Target, a DUF4258 domain-containing protein from the Microgenomates group: MNNKYGGLIWTDHVLSRMQERDIKQSDVLAAWRNPDSSRYNRSKRNWTYIRDFGKQKIGIIAKKNENNEWIMLSVWLKE

Starting binder, an 89-residue minibinder: SSEDERRVRRLWDLYSDIVEEALAMAERGASRRNRREFEDFARRSRRAVRRRARRVEDEREVRLVLREVEDIFEFVERSFEREERRRRR

A model of the two together, with the target as the first chain:
Amino acid sequence: MNNKYGGLIWTDHVLSRMQERDIKQSDVLAAWRNPDSSRYNRSKRNWTYIRDFGKQKIGIIAKKNENNEWIMLSVWLKE
Amino acid sequence: SSEDERRVRRLWDLYSDIVEEALAMAERGASRRNRREFEDFARRSRRAVRRRARRVEDEREVRLVLREVEDIFEFVERSFEREERRRRR
Repeated sequence: MNNKYGGLIWTDHVLSRMQERDIKQSDVLAAWRNPDSSRYNRSKRNWTYIRDFGKQKIGIIAKKNENNEWIMLSVWLKE
Repeated sequence: SSEDERRVRRLWDLYSDIVEEALAMAERGASRRNRREFEDFARRSRRAVRRRARRVEDEREVRLVLREVEDIFEFVERSFEREERRRRR
């Protein structure tokens, strides 16, 4: 599994968590590309994206680094 | 409810602050000073999350965010432990 995938940088924390919870990279990427809502956190300059797939929701916290690359800081799943 | 949805969003915003700072602390390394600062940060963060969560009616969201907070803290602690083992070898 590449920690650069789909135009994003996936942190070790995120990849480890996804493996533990059986979260597929393709599902997270779908939520990233087509979220139902997005919110900007001015305090930390990061973004929260949420997509509701019906049977599950995926939440993403992401931020751009100094090189204008998107870094996945956290991913969570609600069934 | 619309009001509870806003409270849930604010709770996740707080989590986003916590995760970013926790990851930054992990990157600074396993010095005794940084680990002490992290322990204090984690204690304050747990308190802040629990205080805000008390107003949230959606109990499943509360349990989820609390779990995510503990998961990031466990990651940081394991990161410190891995770094300490590397330096001793």

The site spanned the target's strands, including R39, N41, N46, I61, S74, W76 and K78, the loop bearing K44, and helical residues D12, H13, R17 and R21. The binder met it with helices 1 and 3. All structures and effects on binding described here were computed, and none was measured in a laboratory.

## Design 1: Y15E

Against the starting binder, Y15E lost heavily on predicted affinity and was dropped. On helix 1, Y15 had rested against the target's I61 and S74 and hydrogen-bonded to S74. The variant could not be placed reliably, perhaps because a charged glutamate was a poor replacement for a ring covering isoleucine.

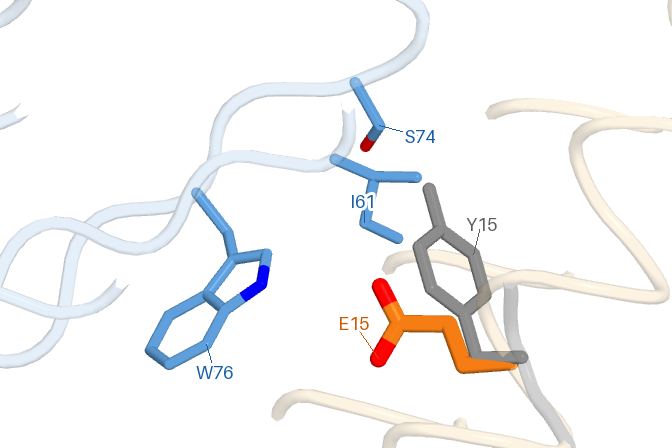
Y15E overlaid on the earlier pose, with the old side chain gray, the new one orange, and target residues I61, S74 and W76 blue. The close-ups each come from a single predicted structure, whose polar contacts are dashed; the description keeps to bonds found in a majority of the models.

## Design 2: F75Y

For predicted binding, F75Y was beneficial, and it was kept. On helix 3, phenylalanine had touched the target's D12 and H13, whereas tyrosine touched only H13. A hydroxyl may suit this polar patch, but no new hydrogen bond appeared to explain the gain.

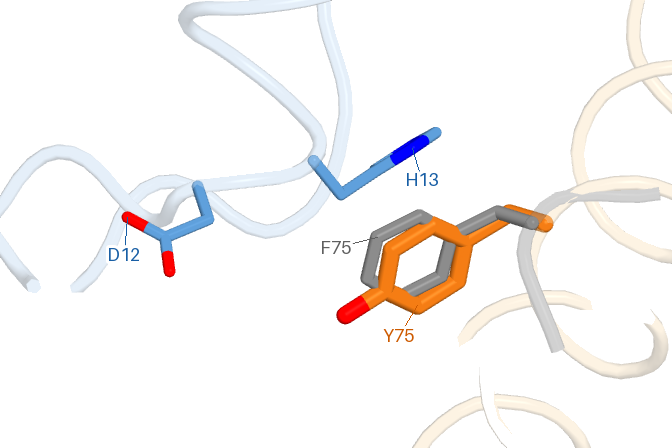
F75Y beside the target's D12 and H13.

## Design 3: D13Q

The model indicated that D13Q strengthened the interface, so it joined F75Y. This helix 1 position gave up a salt bridge to the target's R39, and glutamine only grazed Y40 and N41. Elsewhere, the binder's E61 gained a salt bridge to the target's K57, which may have compensated. The local contacts did not explain the improvement.

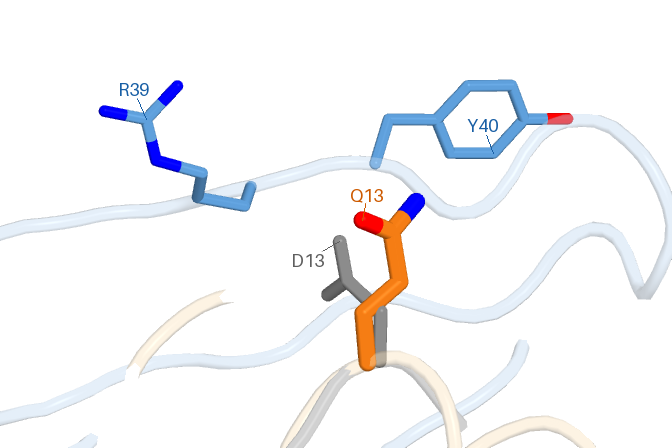
D13Q near the target's R39 and Y40.

## Design 4: D71Y

The modelled interface after D71Y was far less stable than in the best design so far, and the substitution was discarded. From helix 3, D71 had formed salt bridges with the target's R17 and R21. Tyrosine removed the charge and added bulk, either of which might explain why no dependable complex emerged.

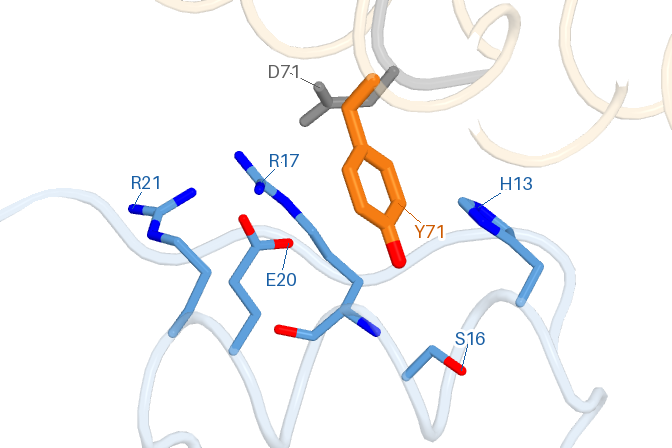
D71Y among the target's H13, S16, R17, E20 and R21.

## Design 5: R9E+E68K

With R9E+E68K, the binder was predicted to grip much more loosely than the best design so far, and neither substitution was kept. R9, on helix 1, had lain against the target's R39 despite their like charges. E68, on helix 3, had touched the target's W76 and formed a salt bridge with R21. Lysine there might be repelled by R21, but the variant's placement was uncertain and the two charge reversals could not be judged separately.

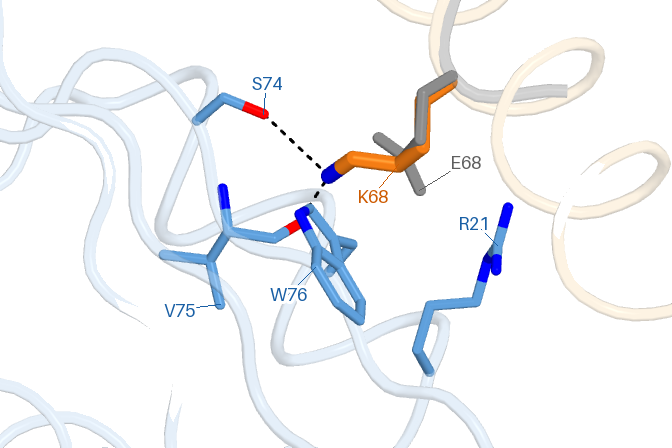
E68K with the target's R21, S74, V75 and W76.

## Design 6: R9L

Against the best design so far, R9L lost on predicted affinity and was set aside. It removed the like-charge pairing with the target's R39, but leucine only brushed S37, R39 and I50. The binder's Q13, S16 and E20 gained contacts, while its Y15 and V19 lost theirs with the target's W76 and I61, respectively. Arginine's long reach may have been worth more than the repulsion cost.

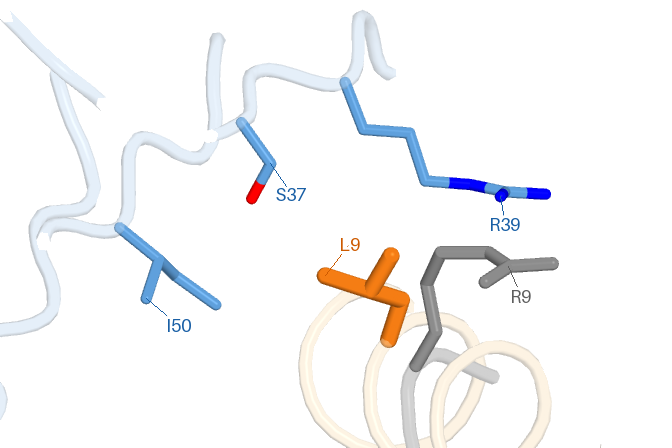
R9L near the target's S37, R39 and I50.

## Design 7: E68D

For predicted binding, E68D was very harmful, and it was rejected. Aspartate preserved the negative charge, yet the binder no longer settled convincingly on the target. Being one carbon shorter, it may have lost glutamate's contact with the target's W76 and R21 while leaving a charge in an unsuitable spot.

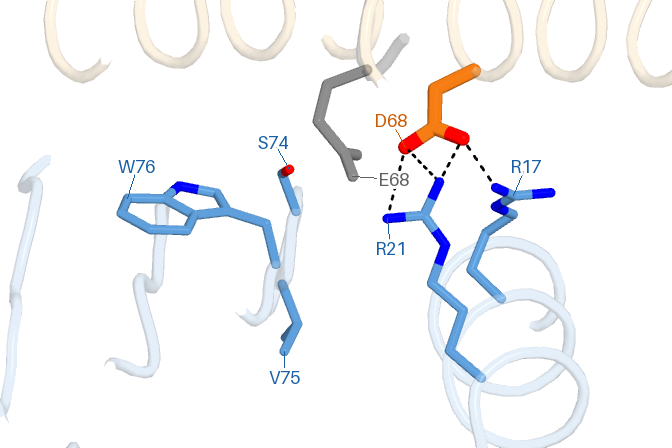
E68D with the target's R17, R21, S74, V75 and W76.

## Design 8: Y75F

The model indicated that Y75F greatly weakened the interface, so tyrosine stayed against the target's H13. The direction agreed with design 2, but the contacts did not explain the severity. Phenylalanine had been tolerated in the starting binder, whereas here, alongside the binder's Q13, it gave no trustworthy complex.

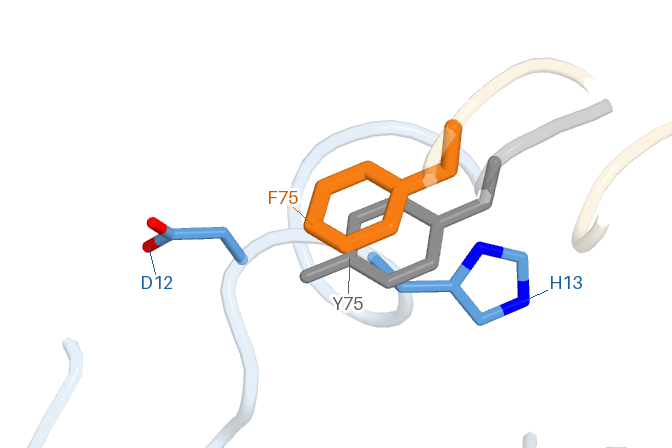
Y75F beside the target's D12 and H13.

## Design 9: D71L

The modelled interface after D71L was far less stable, with no well-defined binding position, and aspartate was retained. Leucine, smaller than tyrosine, was equally unable to form salt bridges with the target's R17 and R21. Together, the two variants pointed to lost charge as a likelier cause than bulk alone.

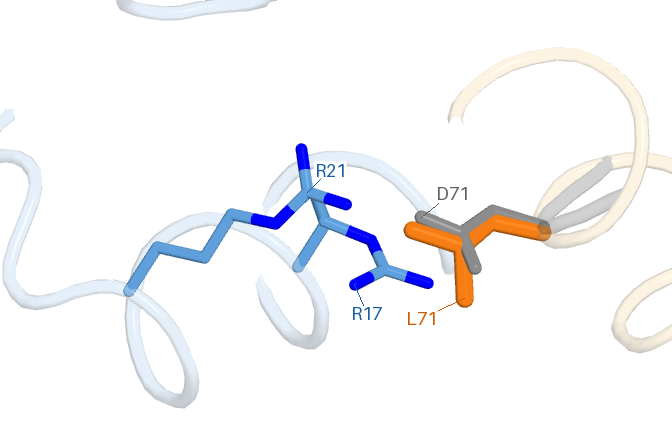
D71L overlaid on the earlier pose, facing the target's R17 and R21.

## Design 10: Q13D+E20V

With Q13D+E20V, the binder was predicted to grip more tightly, and this became the best design so far. The restored D13 regained its salt bridge to the target's R39 and a backbone hydrogen bond with N41. Further along helix 1, E20 had hydrogen-bonded to the target's N46 and paired with K63; valine instead nestled against K44 and N46.

The binder's S16 exchanged a backbone hydrogen bond with the target's N46 for a side-chain one, and its D17 also bonded to N46. Its E61 and R67 lost contacts with the target's K57 and R21, respectively. Compact valine may have let the helix seat differently, but neither substitution was tested alone on this background.

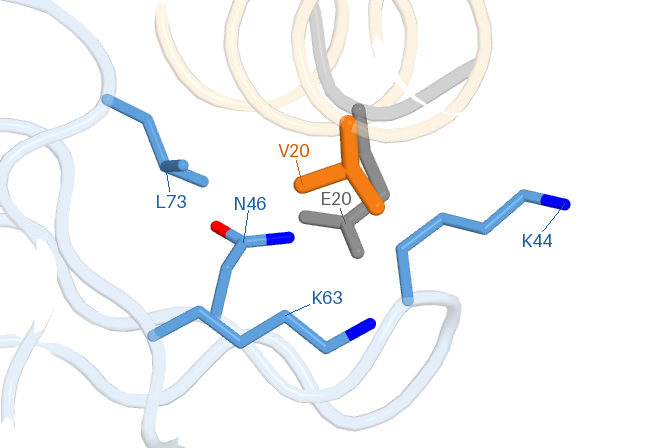
E20V among the target's K44, N46, K63 and L73.

## Design 11: D17N

Against the best design so far, D17N roughly tied on predicted affinity and was not adopted. On helix 1, asparagine preserved aspartate's hydrogen bonds to the target's N41 and N46 and its contact with K44, but lost the bond to S43. The binder's R67 touched the target's R21 again. Hydrogen bonding seemed to matter more than charge at position 17.

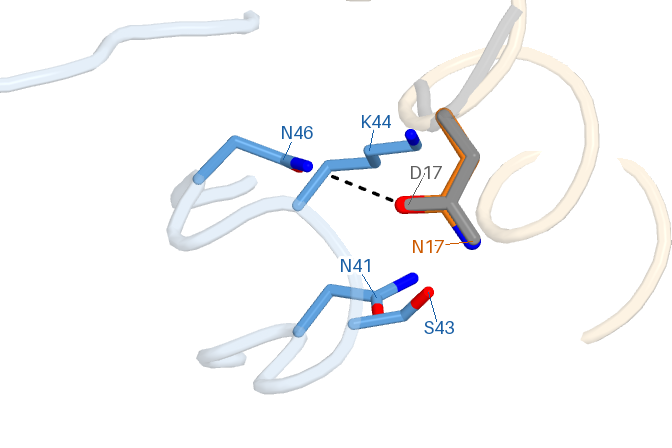
D17N with the target's N41, S43, K44 and N46.

## Design 12: E61Q+I72M

For predicted binding, E61Q+I72M was very harmful, and both helix 3 substitutions were dropped. E61 had formed a salt bridge with the target's K78, which neutral glutamine could not reproduce. I72 had leaned on the target's H13, where flexible methionine might fit less snugly. No reliable complex emerged, and either change could have been responsible.

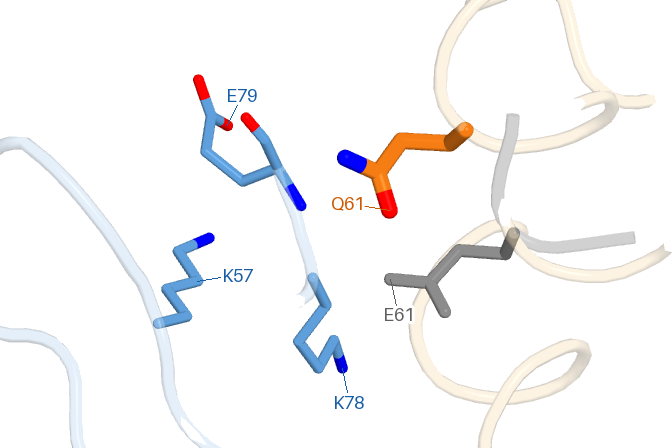
E61Q near the target's K57, K78 and E79.

## Design 13: E21Y

The model indicated that E21Y greatly weakened the interface, so it was discarded. On helix 1, E21 had formed a salt bridge with the target's K44, whereas tyrosine made only glancing contact with that lysine. The ring apparently offered little in exchange for the charge pair.

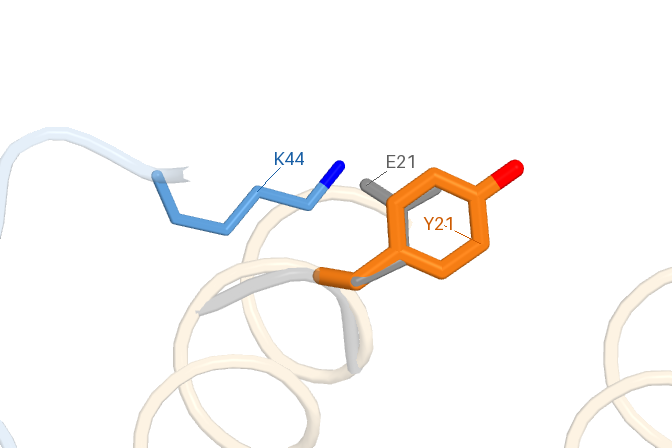
E21Y beside the target's K44.

## Design 14: R9E+V19W

The modelled interface after R9E+V19W was far less stable, and the pair was rejected. Glutamate at position 9 could in principle attract the target's R39, but the binder found no credible placement. V19, on helix 1, had sat against the target's S74, where tryptophan may have been too large. R9E had now appeared in two losing pairs, though never alone, so its share remained unclear.

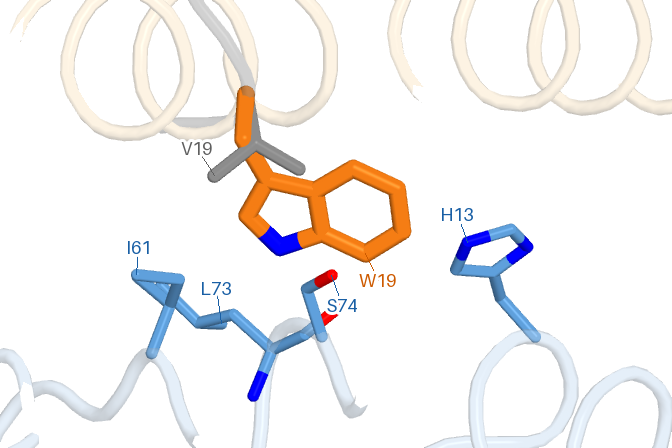
V19W overlaid on the earlier pose, among the target's H13, I61, L73 and S74.

## Design 15: S16L

With S16L, the binder was predicted to grip much more loosely, and serine stayed. On helix 1, S16 had hydrogen-bonded to the target's N41 and N46 while touching I61. Leucine lacked the hydroxyl and probably crowded this close approach, although the variant's geometry was too uncertain to confirm that.

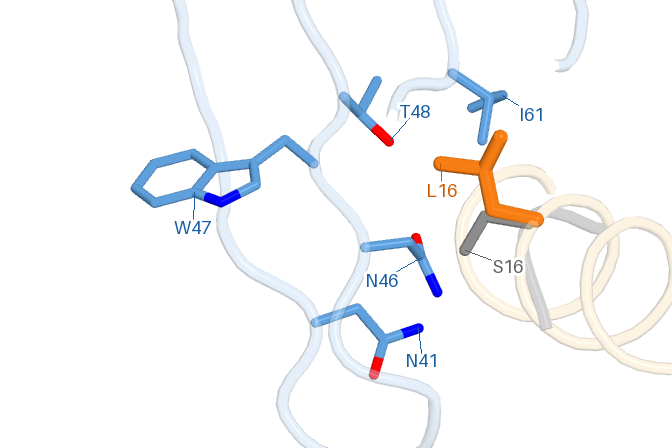
S16L overlaid on the earlier pose, with the target's N41, N46, W47, T48 and I61.

## Design 16: E68W+Y75T

Against the best design so far, E68W+Y75T lost heavily on predicted affinity and was dropped. Tryptophan brought a large ring next to the target's W76 and removed the salt bridge to R21, while threonine took away the ring lying against the target's H13. Crowding, lost contact or both might explain why the binder could not be positioned with confidence.

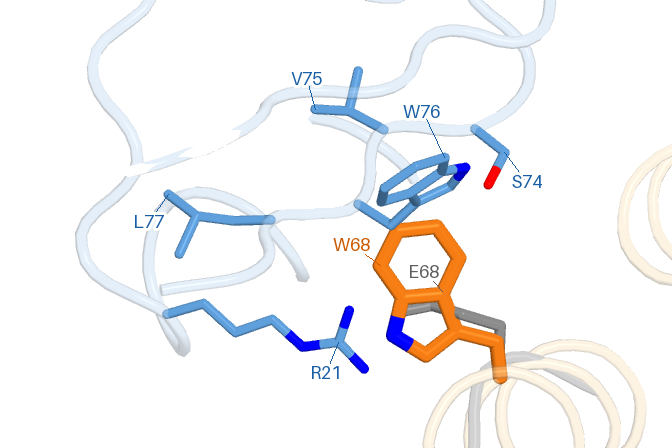
E68W overlaid on the earlier pose, with the target's R21, S74, V75, W76 and L77.

## Design 17: D17N+E68L

For predicted binding, D17N+E68L was beneficial, and both substitutions were kept. The binder's N17 hydrogen-bonded to the target's N41 and S43 and touched K44, but lost the bond to N46. L68 gave up the salt bridge to the target's R21 and stayed against W76, while the binder's R67 regained contact with R21.

Since D17N alone had tied on the same background, E68L was the likely source of the gain. A medium-sized nonpolar side chain plausibly suited the tryptophan, suggesting that design 7 had suffered from more than a lost salt bridge.

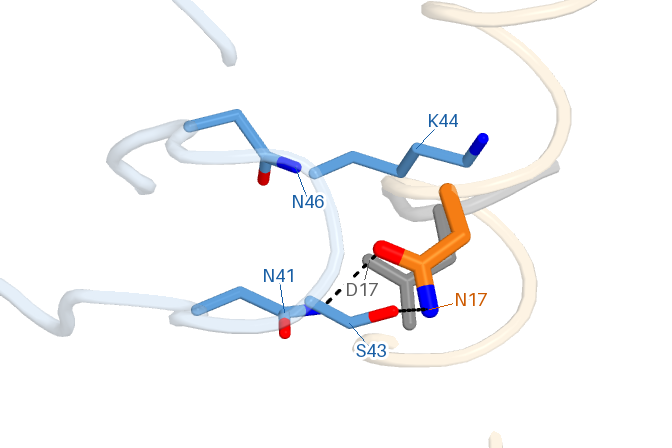
D17N with the target's N41, S43, K44 and N46.

## The final design

Design 17 was the best overall, carrying D17N+E20V+E68L+F75Y relative to the start. It was predicted to bind far better than the starting binder, with a confidently modelled interface.

Final sequence: SSEDERRVRRLWDLYSNIVVEALAMAERGASRRNRREFEDFARRSRRAVRRRARRVEDEREVRLVLRLVEDIFEYVERSFEREERRRRR

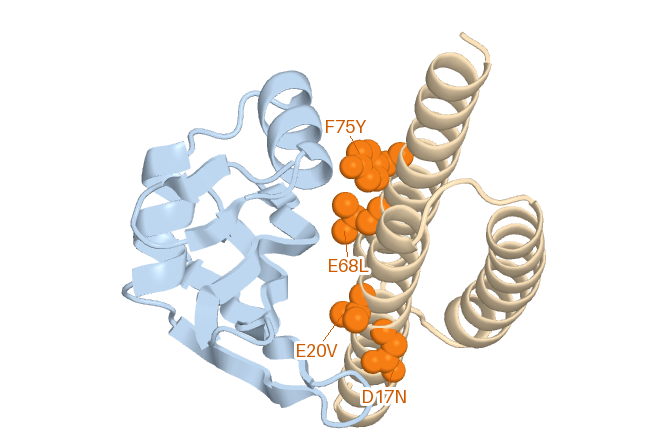
The whole final complex, with the target pale blue, the binder pale orange, and side chains that differ from the start as orange spheres.

## What the target wanted from a binder

On binder helix 1, the predictions favored an aromatic Y15 over the target's I61 and S74, a small polar S16 between its N41 and N46, and an acidic E21 facing its K44. Position 17 accepted either aspartate or asparagine as a hydrogen-bonding partner. Long R9 was preferred to leucine despite the target's nearby R39. Valine at 20 was supported only together with D13.

On binder helix 3, they favored an acidic D71 for the target's R17 and R21, leucine at 68 against its W76, and tyrosine at 75 against its H13. The binder's W12 and L64 also covered W76, but were never varied.

The predictions argued against removing the charge at binder positions 21 or 71, making 15 acidic, putting leucine at 16, shortening 68 to aspartate, or removing the hydroxyl at 75. Evidence against R9E, V19W, E61Q, E68K, E68W, I72M and Y75T was weaker, since each appeared only in pairs. Salt bridges differed in their predicted worth: those at 21 and 71 appeared essential, while those at 20 and 68 gave way to compact nonpolar contacts in improved designs.